We start with a nanobody docked on a LysR-family transcriptional regulator from Bacillota, a kind of protein that typically grips DNA through a helix-turn-helix near its N-terminus. The target sequence shown may be only one domain.

Target sequence: MNLDYLKSFYVTVKCNSISKAAKQLHLTQPGLSMQIQNLEDEVGAKLLIRSNKGVELTEEGKIVFEHATTMLSIQKNIKRSIKDLEKSKKTLSIVACKSLGEYVLPCSLYTFKEIYTDVGVK

Starting nanobody: QVQLQESGGGLVQAGGSLRLSCAASGSVSSLSLMTWYRQAPGKQREWVATMNSRGGTFYASSVEGRFTLSRDNAKNTVYLQMNSLKPEDTAVYYCNLFGEEDFYWGQGTQVTVSS

This is the structural model for those sequences.
């Protein structure tokens, strides 16, 4: 399942318009239509129908839409969780370096403090 | 950035009606997608109904004809009118908003339909 094609389908439903969705996704209308067609080919069914009121979902489109919120939310949460983990690692590294610096280990935080003090801060 | 508050849940007899509200606050875009989900104890969360940014509505087959979405754009609030309620409609109902790139969830409101 290509998540980029799934997102293109999802944004098209959100905008109720292929032209508005293409603009939001920074795609041409033919490019967006091709991505939706590729998703439909992968699933083996039509998912969208154009109408006078914009777009409508087929019964298969409703099934895909029902799960698309979850799949795209999980993708977003994975990226956020990795970013949050990197922040936690940086915080732990700073705290560990301060503790080791107090016990005169290879990371000489004390040496940097002496340099700033000599510049006249303390 | 966006906060959602569901309300309107409660206890109702089978055949009765309830109206749920999902009020959005914060940096809410007028191009948002608003969706209701529900989850009964021990079951997976299931899709109920969606209103897109232009007022288009989509319903799960289990609720179509009984549930109706409406919107008050001035209040950034979507309503779910639930008629002809059945015991199988008993669940916690959740509101979801998809804005520009992010998904937001409310805390949920309990709906209980007694026989």

Both chains are numbered sequentially as shown, so the nanobody numbers follow no antibody scheme. Every structure here is modelled, and whether a change helps or hurts binding is a computed prediction that no experiment has checked.

The nanobody sits mostly on target helices. At the centre is the target's Lys14: the binder's Leu33 and Phe98 lie against it, and Ser53 hydrogen-bonds to its backbone. Phe103, in CDR3, packs among the target's Tyr10, Thr69, Leu72 and Ser73. Around this greasy patch are positive charges. The binder's Glu101 pairs with the target's Lys7, Asp102 with Lys76, and the framework residue Glu64 with Lys62. On the other side, CDR2 reaches a strand and loop region, where the binder's Phe58 covers the target's Val13, Glu56 and Leu57. This design is our first incumbent.

## Variant 1: position 32

The only replacement is p.Ser32Asp, in CDR1. The old serine makes just slight contact with the target's Lys14.

Predicted affinity decreases sharply, and the incumbent stays. The model finds no dependable placement for this variant, so there are no new contacts to read. An acid near a lysine looks reasonable on charge alone, and the contacts do not explain the fall.

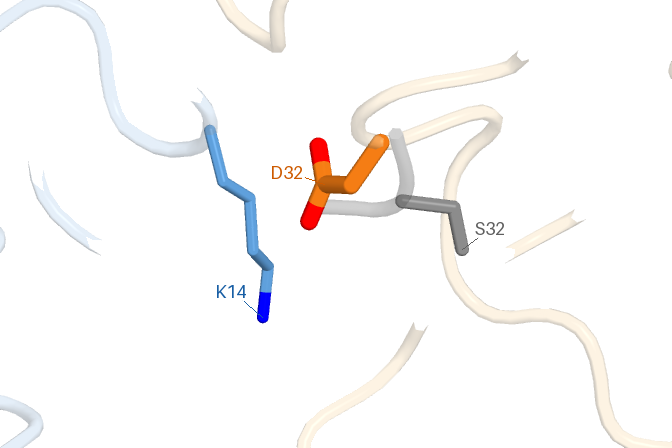
Close-up of p.Ser32Asp near the target's Lys14, laid onto the earlier design's pose, with the old side chain gray, the new one orange and the target residue blue. Only one of the repeated predictions is pictured each time, with dashes for its possible hydrogen bonds; some don't hold up in repeat predictions, and the text doesn't count them.

## Variant 2: positions 53, 100 and 102

Three replacements arrive together: p.Ser53Met, p.Glu100Met and p.Asp102Tyr. Ser53 hydrogen-bonds to the backbone of the target's Lys14, through both its own backbone and its side chain. Glu100 only grazes the target's Lys14 and Gln24. Asp102 holds a salt bridge with the target's Lys76.

The result is a large decrease in predicted affinity, so the incumbent is unchanged. The binder's position can no longer be modelled reliably. Methionine cannot replace serine's side-chain hydrogen bond, and tyrosine lacks aspartate's charge; either loss may contribute, but the trio cannot be separated.

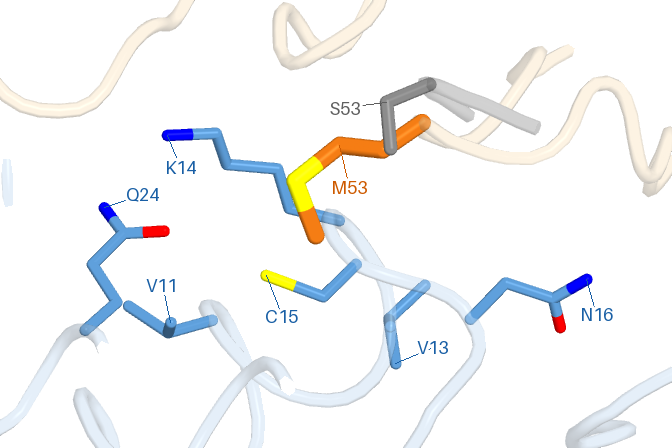
Close-up of p.Ser53Met, laid onto the earlier design's pose, with the target's Val11, Val13, Lys14, Cys15, Asn16 and Gln24.

## Variant 3: position 101

Here there is one replacement, p.Glu101Asp, in CDR3. The old glutamate forms a salt bridge with the target's Lys7. Aspartate keeps the charge on a shorter side chain.

Predicted affinity increases, and p.Glu101Asp is carried forward in the new incumbent. Asp101 now pairs with both Lys7 and Lys76 of the target. The second salt bridge is the likely reason for the gain, and since nothing else changed, the credit belongs to this position.

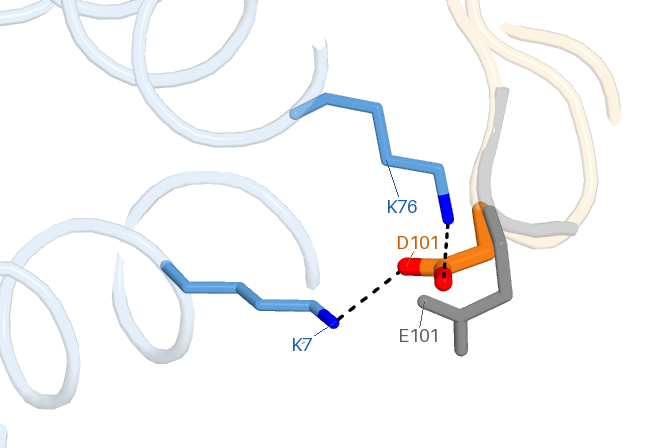
Close-up of p.Glu101Asp with the target's Lys7 and Lys76.

## Variant 4: positions 31, 52, 54 and 96

The replacements are p.Leu31Ile, p.Asn52Asp, p.Arg54Pro and p.Asn96Arg. Leu31 lightly meets the target's Lys14. Asn52 does more: its side chain hydrogen-bonds to the backbone of Val13 and to Asn16, and it lies against Lys14 and Asn16. Arg54 covers the target's Asn16 but sits near Lys20, a like charge. Asn96 brushes Tyr10 and Thr69.

Predicted affinity drops a long way, and the incumbent holds. No trustworthy pose emerges. One possible factor is the added arginine at 96, which brings positive charge to a lysine-rich surface, but four simultaneous changes leave the cause open.

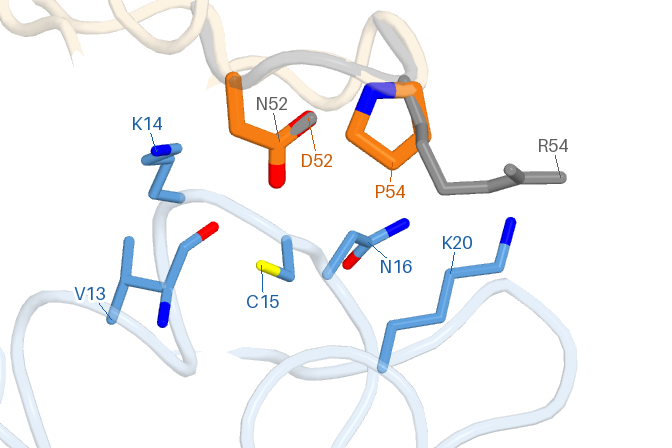
Close-up of p.Asn52Asp and p.Arg54Pro, laid onto the earlier design's pose, with the target's Val13, Lys14, Cys15, Asn16 and Lys20.

## Variant 5: positions 53, 58 and 101

This variant combines p.Ser53Thr, p.Phe58Tyr and p.Asp101Glu, the last of which restores the starting residue. Ser53 has its hydrogen bonds to the Lys14 backbone, Phe58 packs against the target's Val13, Glu56 and Leu57, and Asp101 bridges Lys7 and Lys76.

A steep decrease in predicted affinity follows; nothing is carried forward. The modelled placement is unreliable. Returning to glutamate probably gives up some of the gain just seen at 101, though that alone need not account for so large a fall.

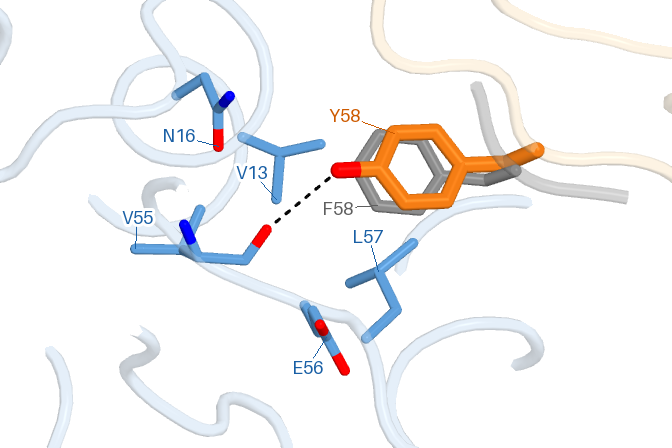
Close-up of p.Phe58Tyr with the target's Val13, Asn16, Val55, Glu56 and Leu57.

## Variant 6: positions 53, 54, 58 and 59

Four CDR2 replacements come together: p.Ser53Thr, p.Arg54His, p.Phe58Met and p.Tyr59Val. The roles of Ser53, Arg54 and Phe58 are as before. Tyr59 adds a hydrogen bond from its backbone to the target's Lys62.

Again predicted affinity decreases strongly, leaving the incumbent in place. The model gives no usable view of the new contacts. Methionine loses the aromatic ring at 58, which may matter, but the four effects are tangled.

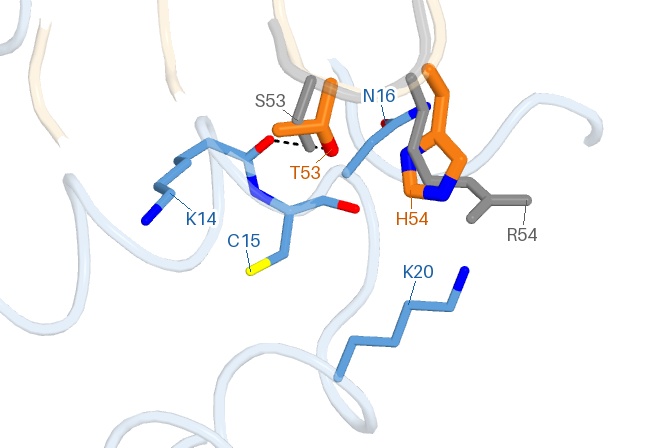
Close-up of p.Arg54His and p.Ser53Thr with the target's Lys14, Cys15, Asn16 and Lys20.

## Variant 7: positions 31, 52, 96 and 102

The replacements are p.Leu31Phe, p.Asn52Phe, p.Asn96Ser and p.Asp102Asn. Leu31 and Asn96 touch the target only lightly. Asn52 hydrogen-bonds to the Val13 backbone and to Asn16, while Asp102 pairs with Lys76.

Predicted affinity is much lower, and the incumbent survives. There is no settled pose. Phenylalanine at 52 cannot form the side-chain hydrogen bonds, and asparagine at 102 has no charge for Lys76; both are plausible losses, neither isolated.

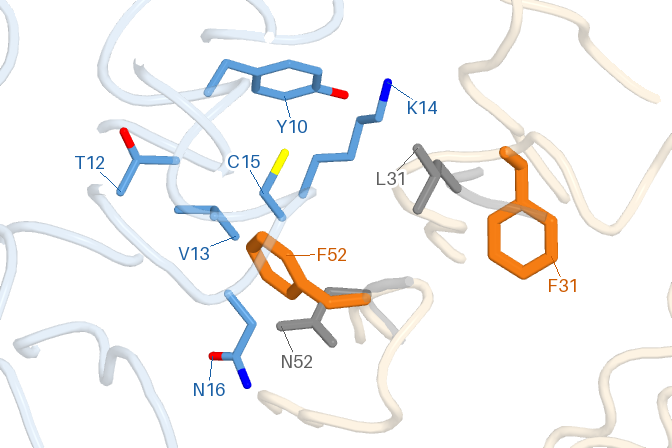
Close-up of p.Asn52Phe and p.Leu31Phe, laid onto the earlier design's pose, with the target's Tyr10, Thr12, Val13, Lys14, Cys15 and Asn16.

## Variant 8: positions 32, 54, 56 and 57

Now p.Ser32Asp returns, joined by p.Arg54Ala, p.Gly56Arg and p.Thr57Pro. Ser32, Gly56 and Thr57 have no steady contact with the target. Arg54 lies against Asn16, with Lys20 nearby.

Predicted affinity increases, and all four replacements are carried forward. Asp32 forms a salt bridge with the target's Lys14. Arg56 pairs with Glu56, lies against Lys53, and hydrogen-bonds to Asn16 and to the backbones of Lys53 and Val55. Ala54 still meets Asn16; Pro57 touches nothing steadily. Some contacts disappear, including the Asp102 bridge to Lys76. The new charge pairs probably outweigh these losses, but the credit belongs to the group, especially as p.Ser32Asp alone fell sharply in the original background.

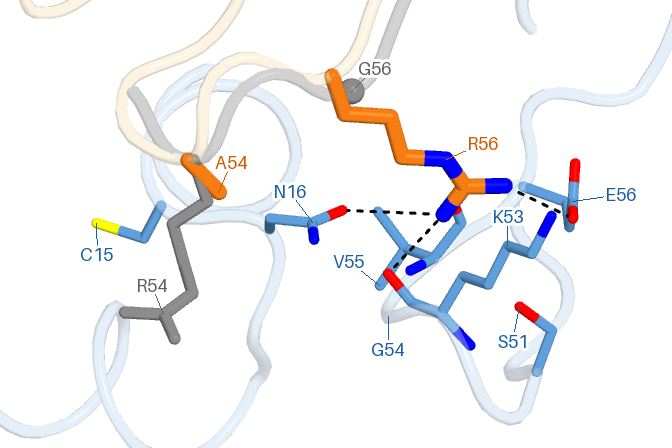
Close-up of p.Gly56Arg and p.Arg54Ala with the target's Cys15, Asn16, Ser51, Lys53, Gly54, Val55 and Glu56.

## Variant 9: positions 50, 98 and 103

Three leucines go in: p.Thr50Leu, p.Phe98Leu and p.Phe103Leu. Thr50 packs against the target's Phe65, Phe98 against Tyr10 and Lys14, and Phe103 against Tyr10, Thr69, Leu72 and Ser73.

Predicted affinity takes a large step down; the incumbent remains. The binder has no dependable modelled position. Leucine is greasy but not aromatic, so losing two rings beside Tyr10 is a likely part of the problem.

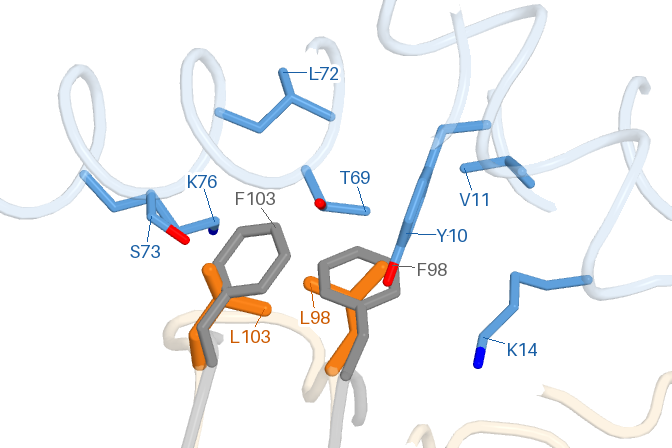
Close-up of p.Phe103Leu and p.Phe98Leu with the target's Tyr10, Val11, Lys14, Thr69, Leu72, Ser73 and Lys76.

## Variant 10: positions 32, 50, 52 and 53

The set is p.Asp32Pro, p.Thr50Ser, p.Asn52Trp and p.Ser53Thr. Asp32 has its salt bridge with Lys14, Thr50 packs against Phe65, Asn52 hydrogen-bonds to Asn16 and the Val13 backbone, and Ser53 hydrogen-bonds to the Lys14 backbone.

Predicted affinity decreases greatly, with no change of incumbent. This time the pose can be read. Pro32 still lies against Lys14 but has no charge to offer it. Trp52 hydrogen-bonds to the backbones of Val13 and Lys14, yet Thr53 loses steady contact altogether. The lost interactions around Lys14 are the likely reason, shared among the replacements.

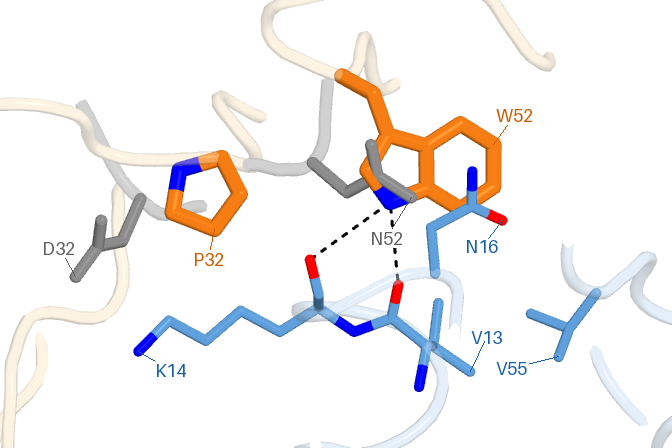
Close-up of p.Asn52Trp and p.Asp32Pro with the target's Val13, Lys14, Asn16 and Val55.

## Variant 11: positions 56, 96, 98 and 102

Here we have p.Arg56Asn, p.Asn96Gly, p.Phe98Tyr and p.Asp102Val. Arg56 holds its salt bridge with Glu56 and its hydrogen bonds nearby. Asn96 has slight contact, and Phe98 covers Tyr10 and Lys14. Asp102 now lies against Lys76 and pairs with the target's Arg80.

The prediction is a marked loss of affinity, and the incumbent stands. No firm pose is available. Two charged partners vanish, at 56 and 102, which is a reasonable inference for the fall; the tyrosine cannot be judged here.

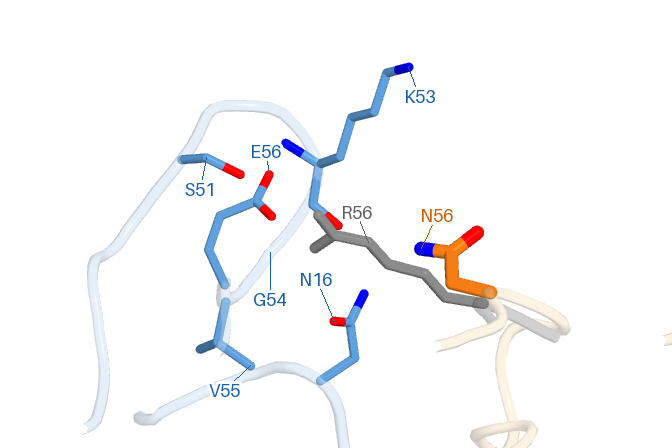
Close-up of p.Arg56Asn, laid onto the earlier design's pose, with the target's Asn16, Ser51, Lys53, Gly54, Val55 and Glu56.

## Variant 12: positions 33, 35, 101 and 103

The replacements are p.Leu33Thr, p.Thr35Asn, p.Asp101Gly and p.Phe103Pro. Leu33 packs against Tyr10, Lys14 and Phe65; Thr35 just reaches Phe65. Asp101 bridges Lys7 and Lys76, and Phe103 fills its patch around Tyr10 and Leu72.

Predicted affinity falls heavily, so all four are dropped. Thr33 gains a hydrogen bond to Tyr10, and Gly101 keeps only a backbone hydrogen bond to Lys76. Pro103 retains a trace of contact with Ser73. Losing both the acid and the large aromatic ring likely costs more than the new hydrogen bond returns.

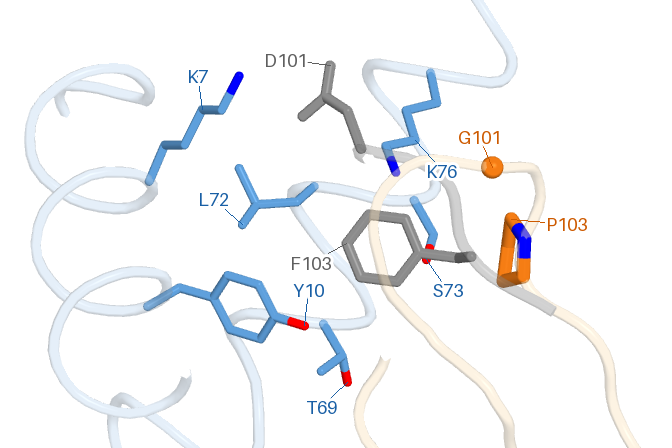
Close-up of p.Phe103Pro and p.Asp101Gly with the target's Lys7, Tyr10, Thr69, Leu72, Ser73 and Lys76.

## Variant 13: position 58

A single replacement, p.Phe58Asn, is made in CDR2. In the incumbent, Phe58 packs against the target's Leu57.

Predicted affinity decreases by a wide margin, and Phe58 stays. The model cannot place the variant with any assurance. A small polar side chain is a poor match for Leu57, which probably explains the loss. With no other change present, the effect belongs to this position.

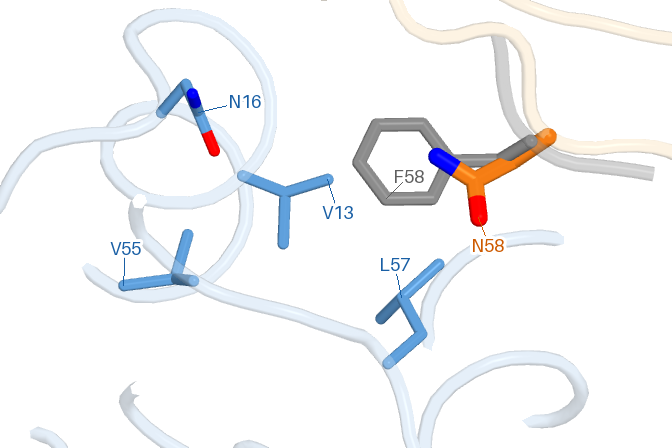
Close-up of p.Phe58Asn with the target's Val13, Asn16, Val55 and Leu57.

## Variant 14: positions 59, 96 and 103

This variant carries p.Tyr59Asn, p.Asn96Ser and p.Phe103Asn. Tyr59 hydrogen-bonds through its backbone to Lys62, Asn96 grazes Tyr10 and Thr69, and Phe103 sits in its patch.

Another large decrease in predicted affinity leaves the incumbent as it was. The placement is too uncertain to interpret. Polar asparagine is ill suited to the greasy surroundings of 103, a likely contributor among three.

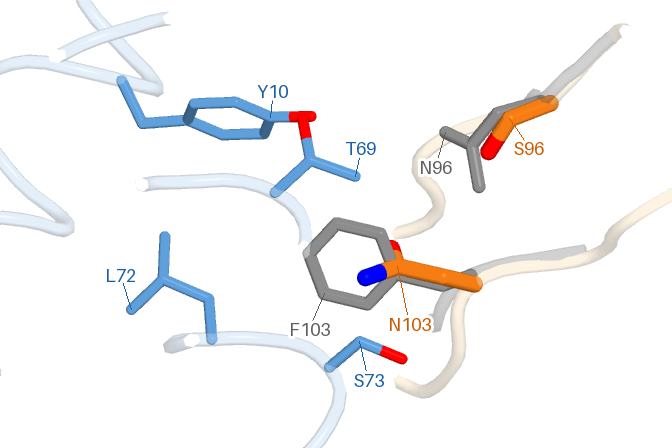
Close-up of p.Phe103Asn and p.Asn96Ser, laid onto the earlier design's pose, with the target's Tyr10, Thr69, Leu72 and Ser73.

## Variant 15: positions 32, 33, 98 and 103

Together come p.Asp32Glu, p.Leu33Arg, p.Phe98Ser and p.Phe103Val. Asp32 pairs with Lys14, Leu33 lies against Tyr10, Lys14 and Phe65, and the two phenylalanines both cover Tyr10.

Predicted affinity plunges, and the incumbent is retained. No reliable contacts can be listed. Arg33 would put positive charge near Lys14, while both aromatic rings are gone; these are likely costs, but not separable ones.

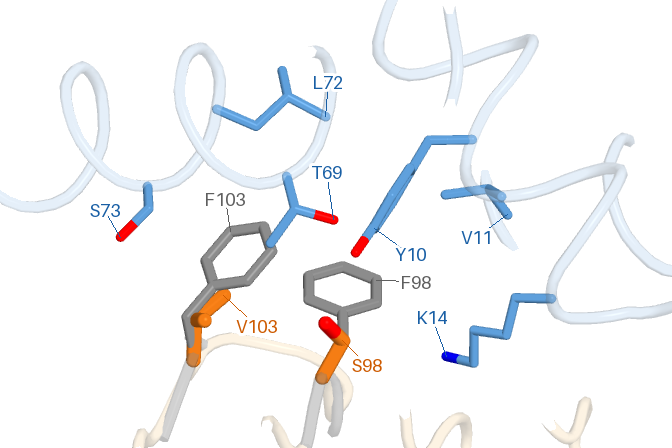
Close-up of p.Phe103Val and p.Phe98Ser, laid onto the earlier design's pose, with the target's Tyr10, Val11, Lys14, Thr69, Leu72 and Ser73.

## Variant 16: positions 53, 56 and 96

The replacements are p.Ser53Arg, p.Arg56Ile and p.Asn96Asp. Ser53 holds the Lys14 backbone, Arg56 pairs with Glu56 and hydrogen-bonds around it, and Asn96 makes slight contact.

Predicted affinity is far lower, and none of the three is kept. The modelled pose is not dependable. Isoleucine cannot pair with Glu56, and arginine at 53 brings positive charge towards Lys14; either could contribute.

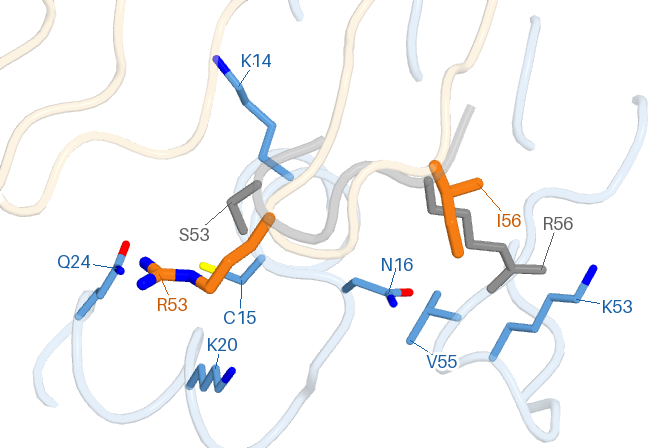
Close-up of p.Arg56Ile and p.Ser53Arg with the target's Lys14, Cys15, Asn16, Lys20, Gln24, Lys53 and Val55.

## Variant 17: positions 34, 98 and 100

Finally, p.Met34Val, p.Phe98Tyr and p.Glu100Asp are combined. Met34 and Glu100 have no steady contact with the target, while Phe98 packs against Tyr10 and Lys14.

Predicted affinity increases, and all three replacements join the incumbent. Tyr98 keeps the contacts of the old phenylalanine; Val34 and Asp100 still make none that last. The contacts therefore do not explain the gain, and it cannot be assigned to any one of the three.

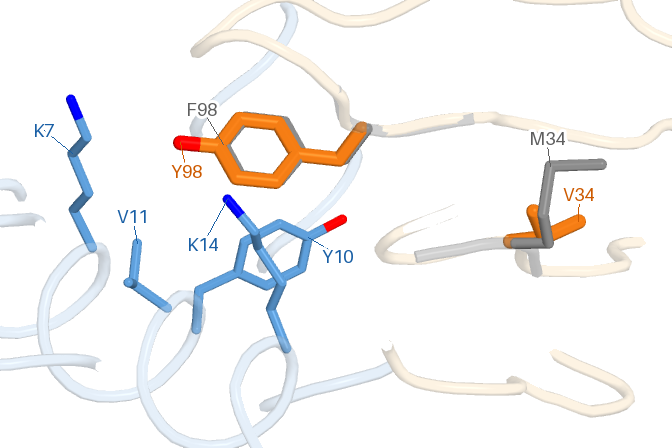
Close-up of p.Phe98Tyr and p.Met34Val with the target's Lys7, Tyr10, Val11 and Lys14.

## The final design and what this target wants

This last incumbent is the overall best, with a predicted affinity far above that of the starting design.

Final nanobody: QVQLQESGGGLVQAGGSLRLSCAASGSVSSLDLVTWYRQAPGKQREWVATMNSAGRPFYASSVEGRFTLSRDNAKNTVYLQMNSLKPEDTAVYYCNLYGDDDFYWGQGTQVTVSS

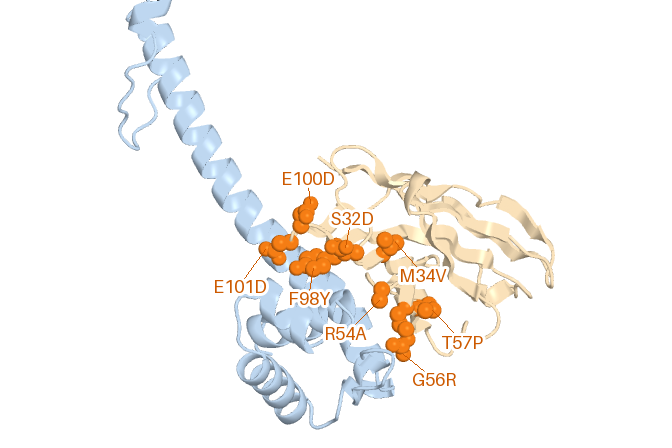
The whole final complex, with the target pale blue, the binder pale orange, and side chains that differ from the start shown as orange spheres.

The predictions favor acids facing the target's basic helices. Position 101 gives the clearest lesson: aspartate, tested alone, beats glutamate and reaches both Lys7 and Lys76. Asp102 serves Lys76 and Arg80, and every variant that replaces it falls, though always with other changes. Asp32 pairs with Lys14 in the final design, but its value depends on its surroundings, since it fails when introduced alone at the start.

Around Tyr10, the predictions favor aromatic side chains at 98 and 103. Phenylalanine and tyrosine both appear at 98 in successful designs. At 103, leucine, proline, asparagine and valine all occur in variants that fall, never alone. Position 33 is best left greasy, with the same caution. Phe58 is firmer ground: asparagine alone is enough for a large predicted loss.

In CDR2, the predictions favor keeping Ser53 and Asn52, whose hydrogen bonds hold the backbones of Lys14 and Val13. Arg56 suits the stretch around Glu56, and both variants that remove it fall. Alanine is accepted at 54, within a successful group.

What to avoid, on these predictions, is adding positive charge near Lys14, putting small or polar side chains in the greasy patches, and changing several contact residues at once. That last habit also hides which change mattered.